Scientist: The target is a carboxypeptidase-like regulatory domain-containing protein from Bacteroidaceae: MECKRIIAGLFIYAGFASSVFSQTTGKIVDANLHPVEGATIVMQLPDSTYLDATISAADGTFMLEPEPENYQLIVQHLLYQTRQVKGQARDAGVITLESKDYNLDEVVIEPRI

The starting nanobody, numbered sequentially along its chain, is: QWQLVESGGGLVQAGGSLRLSCTASGFTVSRVLVAWYRQTAGNEREWVAFIIPSGSIVYAKSVKGRFTISRDNAKNTVYLQMNSLKPEDTAVYYCATILIDRRRGAEEHWGQGTPVTVSS

In silico complex, binder last:
């Protein structure tokens, strides 16, 4: 008898009617404290075991379902340097990203939506 | 397996237009950031434009008003419409994203590049 264990890719998405009481949250900003949308946040145990991942929202906020006692987050964005932060609280706080190789003062933001 | 494939590059006269395509396989372009970069010989890759899941778009100053990025979710494709091309736009154009690998976390993925030559 073959029993397939289906591990659905975990997406944090507005379409779920989810009431999560145990979660880890935070906010991604640039050096000027402006929110960074579209950053990927990967949550791992301290030994680098993958737990969860999400993408920051328009206001820079993110939510991860696990609430491990200790964790690390790897935060990546193609326009910013990768940052790793350690945490042990449900609120990961504000995570600041530094720009890679372009001048943000010269970038024009197109309207969203 | 995850893949990005660029197409649409070629030779064009200054003032002309090209549309580049970046087609994804194995993941959905509307759920990730997709960026265009370009590289001239002997230089590092230069950021050009990106589109994020919400649909927000950002352009580099050097291309604003001449280039337009867009996304066709039905074709799982991101486009770069390049108008009013100049010789300094000559480069190999790459699309790129960050994808989540459950074993290794988030990793950068790049297409193979499509060359664009703008002749005077």
């Amino acid at each position: 008898m073959e029993c397939k264990r289906i591990i659905a890719g975990l997406f944090i998405y507005a379409g779920f009617a989810s009431s999560v009481f145990s979660q880890t949250t935070g906010k991604i900003v640039d050096a000027n404290l402006h929110p960074v949308e579209g950053a990927t946040i990967v949550m791992q145990l301290p030994d680098s075991t993958y737990l969860d991942a999400t993408i920051s929202a328009a206001d820079g906020t993110f939510m991860l379902e696990p609430e491990p006692e200790n964790y690390q987050l790897i935060v990546q964005h193609l326009l910013y340097q990768t940052r790793q932060v350690k945490g042990q609280a449900r609120d990961a706080g504000v995570i600041t990203l530094e720009s890679k190789d372009y001048n943000l003062d010269e970038v024009v933001i197109e309207p969203r939506i | 397996q995850w893949q990005l494939v660029e197409s649409g590059g070629g030779l064009v006269q200054a003032g002309g237009s090209l549309r580049l395509s970046c087609t994804a396989s194995g993941f959905t372009v509307s759920r990730v950031l997709v960026a265009w970069y370009r590289q001239t010989a002997g230089n590092e890759r230069e950021w050009v434009a990106f589109i994020i899941p919400s649909g927000s778009i950002v352009y580099a100053k050097s291309v604003k008003g001449r280039f337009t990025i867009s996304r066709d979710n039905a074709k799982n494709t991101v486009y770069l419409q390049m108008n009013s091309l100049k010789p300094e736009d000559t480069a190999v154009y790459y699309c790129a994203t960050i994808l989540i690998d459950r074993r290794r976390g988030a990793e950068e993925h790049w297409g193979q590049g499509t060359p664009v030559t703008v002749s005077s």

Every structure and binding outcome here is computed rather than measured.

Before I order the binder with Ile57Leu, Gly105Asp and Glu108Arg, do they hurt binding?

Colleague: Yes, predicted binding suffers, so the starting design stays. Neither it nor this CDR2 and CDR3 variant docks reliably, so contacts cannot explain the loss.

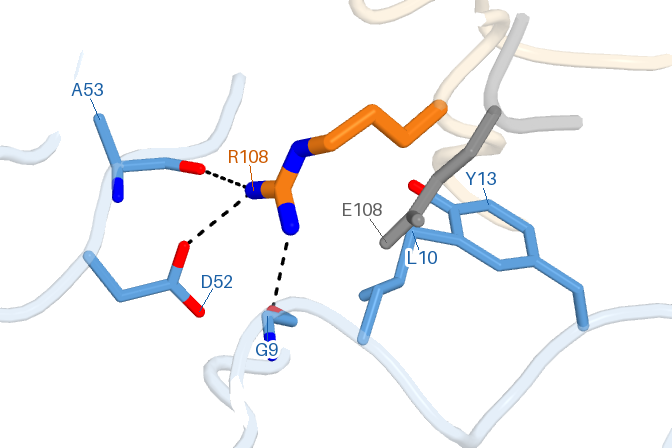
Glu108Arg near target Tyr13 and Asp52, with the old binder overlaid on the new pose (old side chain gray, new orange, target blue). Each close-up shows one of several predicted models, with close polar atoms joined by dashes; the discussion ignores those that don't recur across predictions.

Scientist: Would Tyr59Phe, Ile98Val and Ile100Asn make it bind any differently?

Colleague: Yes, more weakly, by prediction. They remove a hydroxyl from CDR2 and hydrophobic bulk from CDR3, but without a trustworthy pose the cause remains unclear.

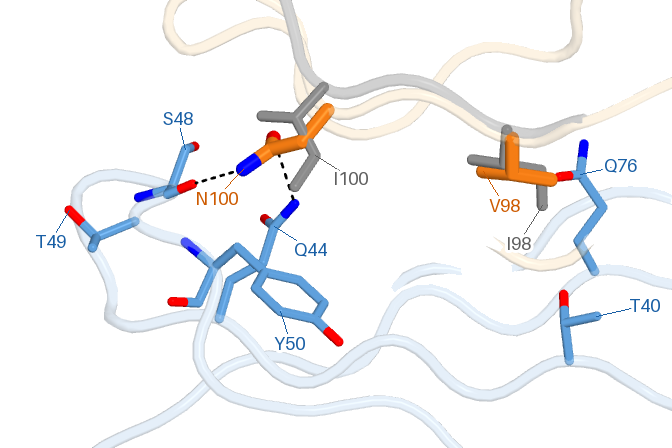
Ile98Val and Ile100Asn near target Thr40, Tyr50 and Gln76, with the old binder overlaid on the new pose.

Scientist: Are Ile52Phe, Ile57Leu and Ile98Leu an improvement or a regression?

Colleague: A large predicted improvement, and all three carry forward. A definite pose emerges. In CDR2, Phe52 rests against target Glu37 and His77, while Leu57 grazes target Val108, Ile109 and Glu110. In CDR3, Leu98 meets target Thr40, Gln76 and His77. A broad ring and a differently branched side chain may fit this patch better, though this step isolates neither.

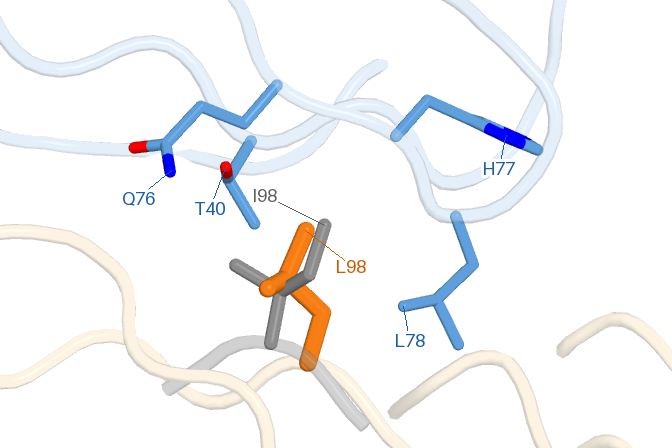
Ile98Leu beside target Thr40, Gln76 and His77.

Scientist: Would Pro53Arg with Val58Ile count as affinity maturation?

Colleague: Yes, predicted affinity rises, making this the best design so far. The contacts in CDR2 don't explain why. Arg53 only brushes target Glu37, where proline sat snugly, and position 58 trades faint contact with target Val107 and Ile109 for faint contact with Leu79. Binder Phe52 also loses its packing against target His77.

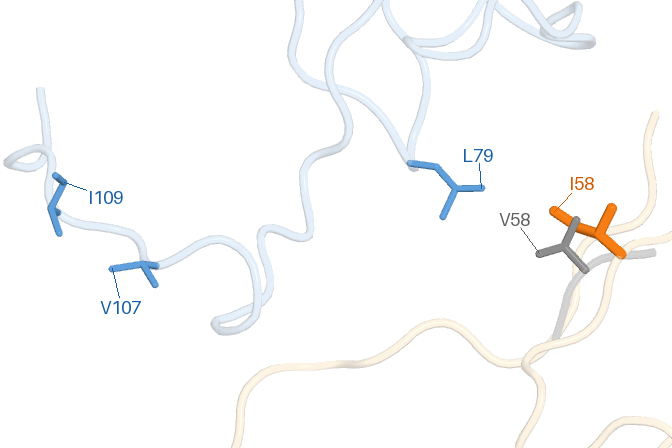
Val58Ile with target Leu79, Val107 and Ile109.

Scientist: Should I prioritize Leu33Phe, Phe50Arg and Phe52Leu?

Colleague: No, predicted binding falls sharply and the pose becomes uncertain. Leu33 in CDR1 normally lies against target Gly38, His77 and Leu78, binder Phe50 against target Leu78 and Leu79, and binder Phe52 against target Glu37. Placing a charge beside two leucines is plausibly costly, but any of the three mutations could contribute.

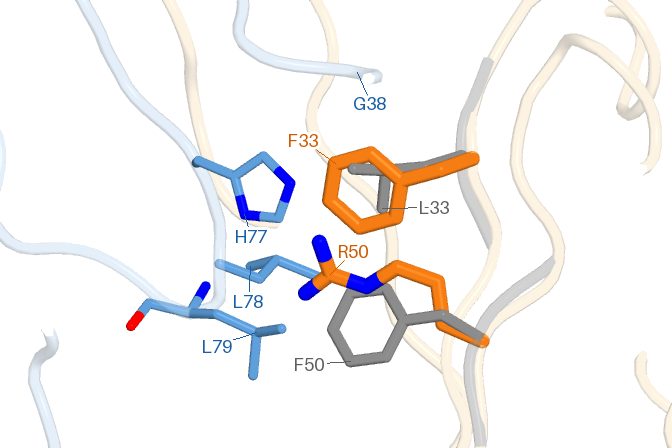
Phe50Arg and Leu33Phe overlaid on the earlier pose, near target His77, Leu78 and Leu79.

Scientist: Before I order Ser54Lys with Ala106Leu, do they harm binding?

Colleague: Yes, badly, in the prediction, and no reliable pose remains. Ser54 in CDR2 hydrogen-bonds to target Glu37, while Ala106 in CDR3 nestles against target Thr40 and Gln76, with a backbone hydrogen bond to the latter. Both sites may lack room for larger residues, even though lysine complements glutamate's charge.

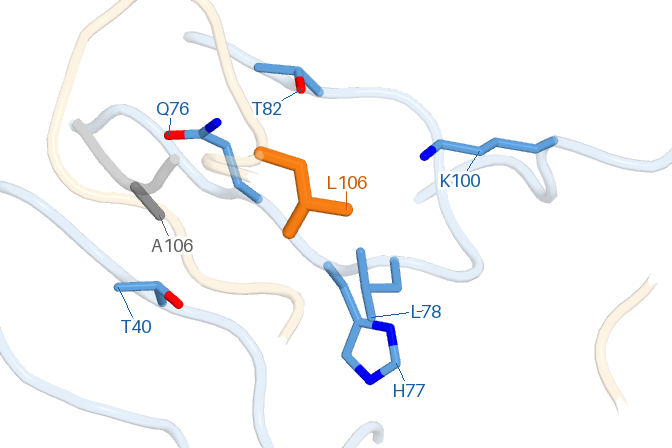
Ala106Leu overlaid on the earlier pose, near target Thr40 and Gln76.

Scientist: Would Leu33Val, Ser54Ile and Glu108Asp change binding?

Colleague: Yes, it is predicted to be far weaker, with no dependable pose. Valine shortens binder Leu33, and isoleucine lacks serine's hydroxyl for bonding to target Glu37. Glu108 in CDR3 leans on target Leu78 and forms a salt bridge with target Lys100. Aspartate keeps the charge but may lack the reach.

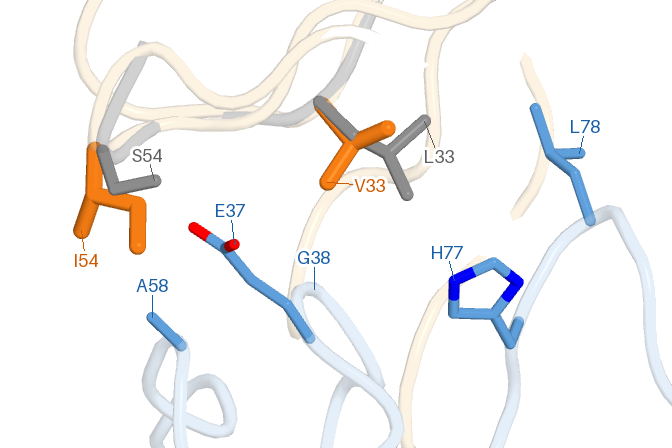
Ser54Ile and Leu33Val overlaid on the earlier pose, near target Glu37, Gly38 and Leu78.

Scientist: Are Leu98Tyr, Arg102Lys and Glu108Ser an advance or a setback?

Colleague: A major predicted setback, leaving the docking uncertain. These CDR3 positions normally engage the target: Leu98 at Gln76 and His77, Arg102 at Tyr50, and Glu108 at Leu78 and Lys100. Tyrosine may crowd the first site, and serine cannot supply the salt bridge.

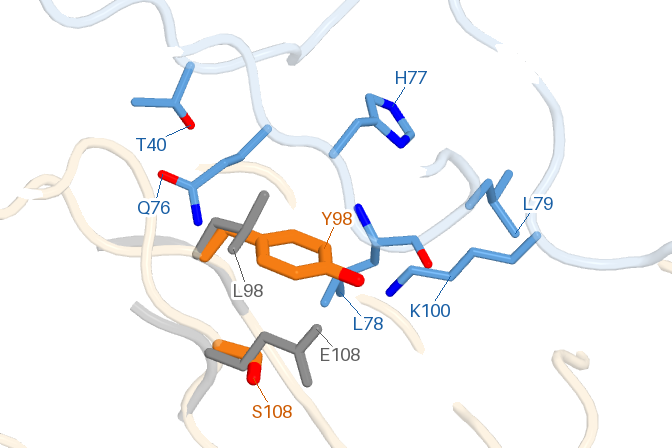
Leu98Tyr and Glu108Ser overlaid on the earlier pose, near target Gln76, His77 and Lys100.

Scientist: Do Phe52Leu and Arg104Asn mature affinity?

Colleague: No, they greatly erode predicted affinity, and the pose is unresolved. Binder Phe52 lies against target Glu37, whereas Arg104 in CDR3 merely skims target Gln76. That suggests the lost ring matters, although the lost charge could too.

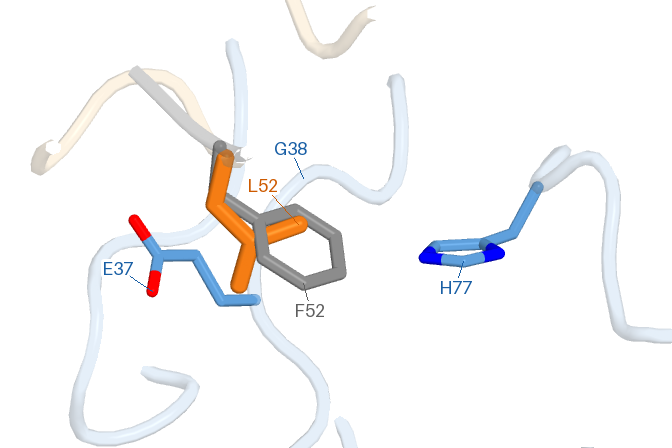
Phe52Leu overlaid on the earlier pose, near target Glu37, Gly38 and His77.

Scientist: Should Ala96Glu with Arg102Leu be a priority?

Colleague: No, expected binding drops steeply, without a convincing pose. Ala96 in CDR3 just reaches target Leu78, a hydrophobic neighbor that may tolerate glutamate poorly. Leucine at binder position 102 also gives up the flat, charged group that can favor aromatic partners such as target Tyr50.

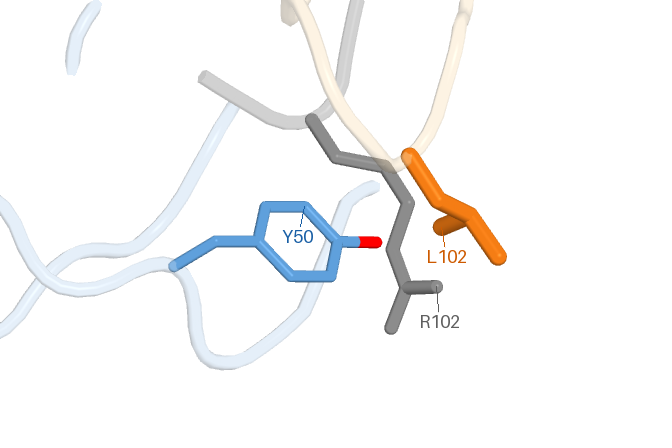
Arg102Leu overlaid on the earlier pose, near target Tyr50.

Scientist: If I order Leu33Phe with Arg102Lys, do I sacrifice binding?

Colleague: Yes, a great deal by prediction, although the binder still docks. Its Phe33 keeps target Gly38 and Leu78 but loses His77, and its Lys102 still meets target Tyr50. The ring may fit less well than leucine, but this modest contact change hardly explains so large a loss.

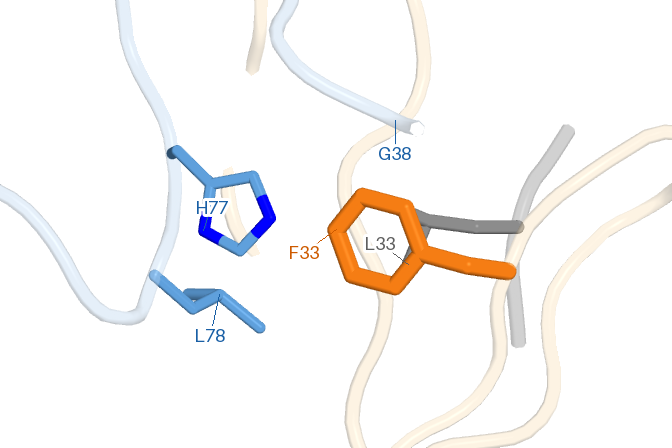
Leu33Phe beside target Gly38, His77 and Leu78.

Scientist: Would Arg31Glu, Arg53Ser and Ser56Ile alter binding?

Colleague: Yes, modelled binding is much weaker. Position 31 in CDR1 still grazes target Ile55, and positions 53 and 56 in CDR2 still graze target Glu37. Ile56 adds light contact with target Ile109 and Pro111, and binder Phe50 gains target His77. These contacts don't account for the drop.

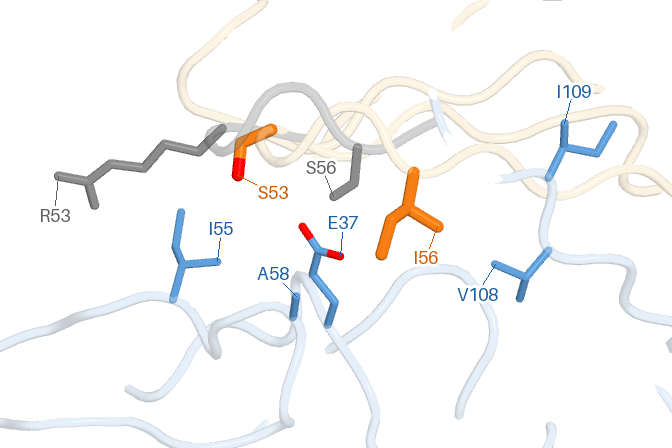
Ser56Ile and Arg53Ser with target Glu37, Val108 and Ile109.

Scientist: Are Phe52Ser, Ile58Ala and Arg102Lys an improvement or a regression?

Colleague: A large predicted regression. Binder Ser52 hydrogen-bonds to target Glu37 where the ring packed, position 58 shifts its faint contact from target Leu79 to Val107 and Ile109, and binder Lys102 scarcely reaches target Tyr50. Binder Phe50 exchanges target Leu78 for His77. The new hydrogen bond apparently cannot repay the lost packing.

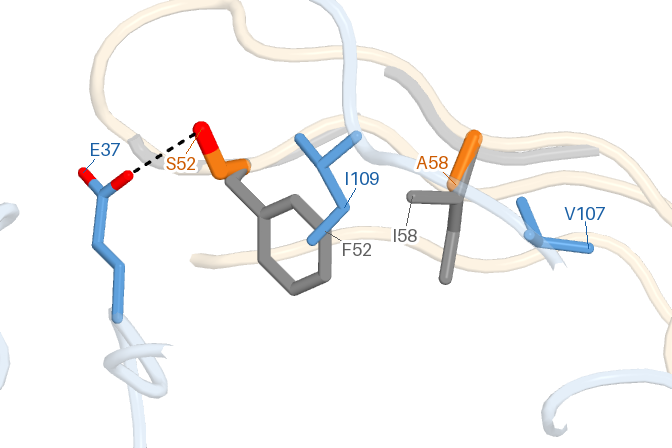
Ile58Ala and Phe52Ser near target Glu37, Val107 and Ile109, with the old binder overlaid on the new pose.

Scientist: Would Arg31Glu, Phe52Tyr and Ser56Arg be affinity-maturing?

Colleague: Yes, computed affinity improves, and this becomes the best design so far. Binder Tyr52 keeps target Glu37 and adds packing and a hydrogen bond with target His77, which binder Phe50 now meets too. Binder Arg56 lies against target Val108, whereas serine only brushed Glu37. Binder Glu31, like the arginine it replaces, skims target Ile55. A ring that also hydrogen-bonds and a longer reach at 56 plausibly help, but their shares can't be separated.

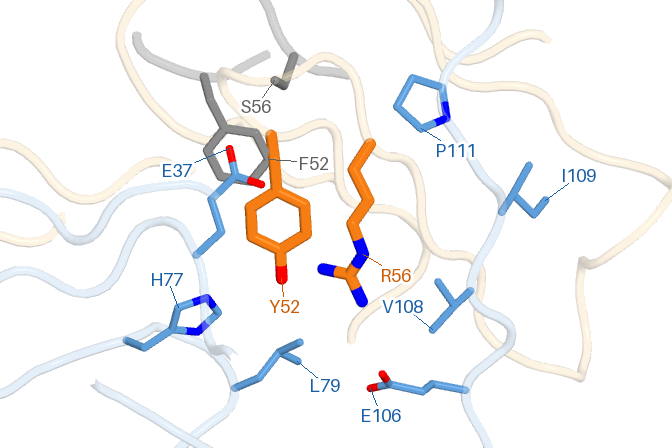
Phe52Tyr and Ser56Arg with target Glu37, His77 and Val108.

Scientist: Should I prioritize Val32Ile with Arg56Ile?

Colleague: No, predicted binding falls a long way. Position 32 in CDR1 loses its slight contact with target Ile55. Binder Ile56 only grazes target Glu37, Val108 and Ile109, where arginine packed against Val108. Arginine's length and charge may suit this acidic neighborhood better.

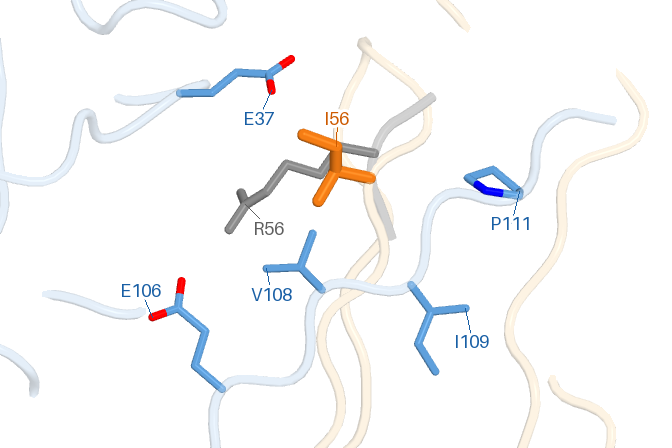
Arg56Ile with target Glu37, Val108 and Ile109.

Scientist: Before Phe50Asn and Thr97Trp go on the order sheet, do they hurt binding?

Colleague: Yes, predicted binding suffers severely, with no credible pose. Asparagine removes the binder ring covering target His77, Leu78 and Leu79. Thr97 in CDR3 lightly contacts target Leu78, and tryptophan may be too bulky there.

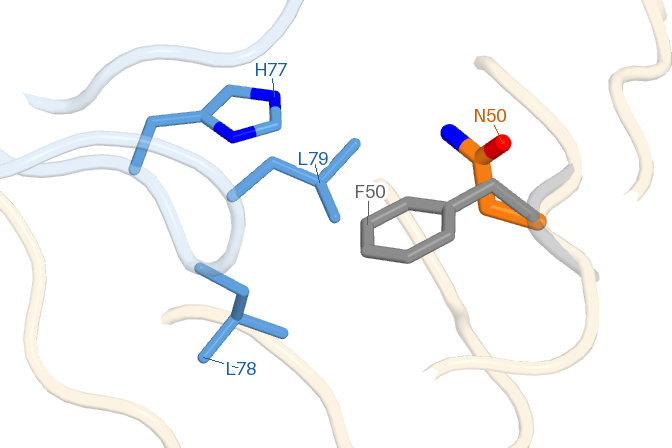
Phe50Asn overlaid on the earlier pose, near target His77, Leu78 and Leu79.

Scientist: Would Thr97Tyr, Arg103Trp and Gly105Ile make it bind differently?

Colleague: Yes, far more weakly in the prediction, and its placement becomes uncertain. These CDR3 residues make little contact beforehand: Thr97 brushes target Leu78, Gly105 brushes target Val42, and Arg103 has no consistent partner. Added bulk or lost glycine flexibility may distort the loop.

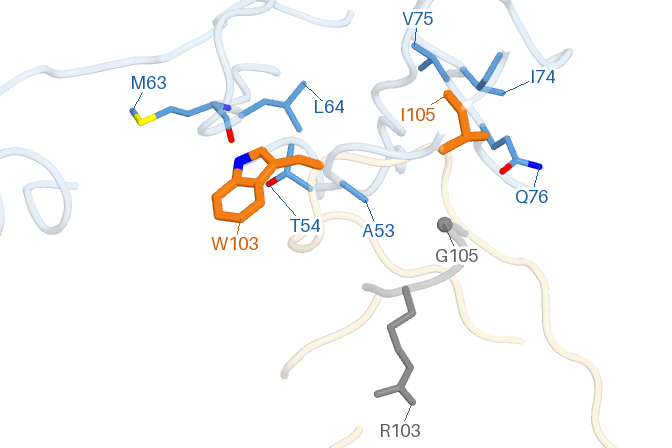
Gly105Ile and Arg103Trp overlaid on the earlier pose, near target Ala53, Thr54 and Gln76.

Scientist: Which design is best overall?

Colleague: The one carrying Arg31Glu, Ile52Tyr, Pro53Arg, Ser56Arg, Ile57Leu, Val58Ile and Ile98Leu. It has a confidently modelled interface and is predicted to bind far better than the start: QWQLVESGGGLVQAGGSLRLSCTASGFTVSEVLVAWYRQTAGNEREWVAFIYRSGRLIYAKSVKGRFTISRDNAKNTVYLQMNSLKPEDTAVYYCATLLIDRRRGAEEHWGQGTPVTVSS

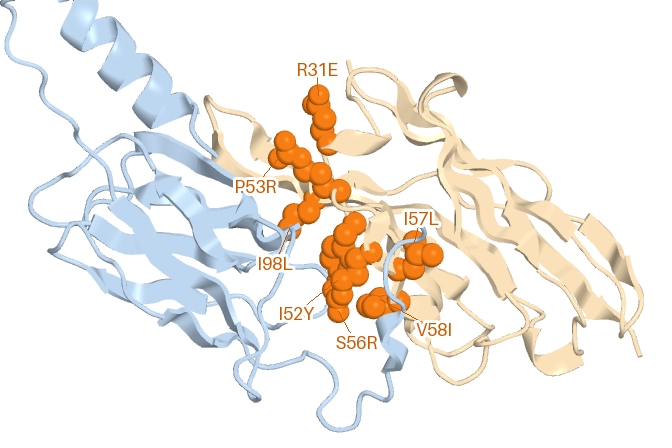
The final complex, with the target pale blue, the binder pale orange and side chains that differ from the start as orange spheres.

Scientist: What does this target want from a binder?

Colleague: The predictions favor hydrophobic cover around target His77, Leu78 and Leu79, supplied by binder Leu33, Trp47, Phe50 and Leu98. Binder Tyr37 hydrogen-bonds to the backbone of target Leu78, a residue that binder Glu108 also contacts. In CDR2, they favor an aromatic at 52, with tyrosine bonding to target His77, a small polar Ser54 for target Glu37, and a long Arg56 for target Val108.

Around that core, binder Ile100 covers target Thr40 and Ala53 through Ile55, and the binder's small Ala106 fits against target Thr40 and Gln76. Binder Tyr59, Lys61 and Lys64 meet target Ile109, Asp105 and Val107, respectively.

The predictions disfavor polar replacements at binder position 50, losing the ring at 52, replacing Leu33, Arg102 or Glu108, and adding bulk at 54, 97, 105 or 106. Because every mutation comes with others, each of these preferences is an inference.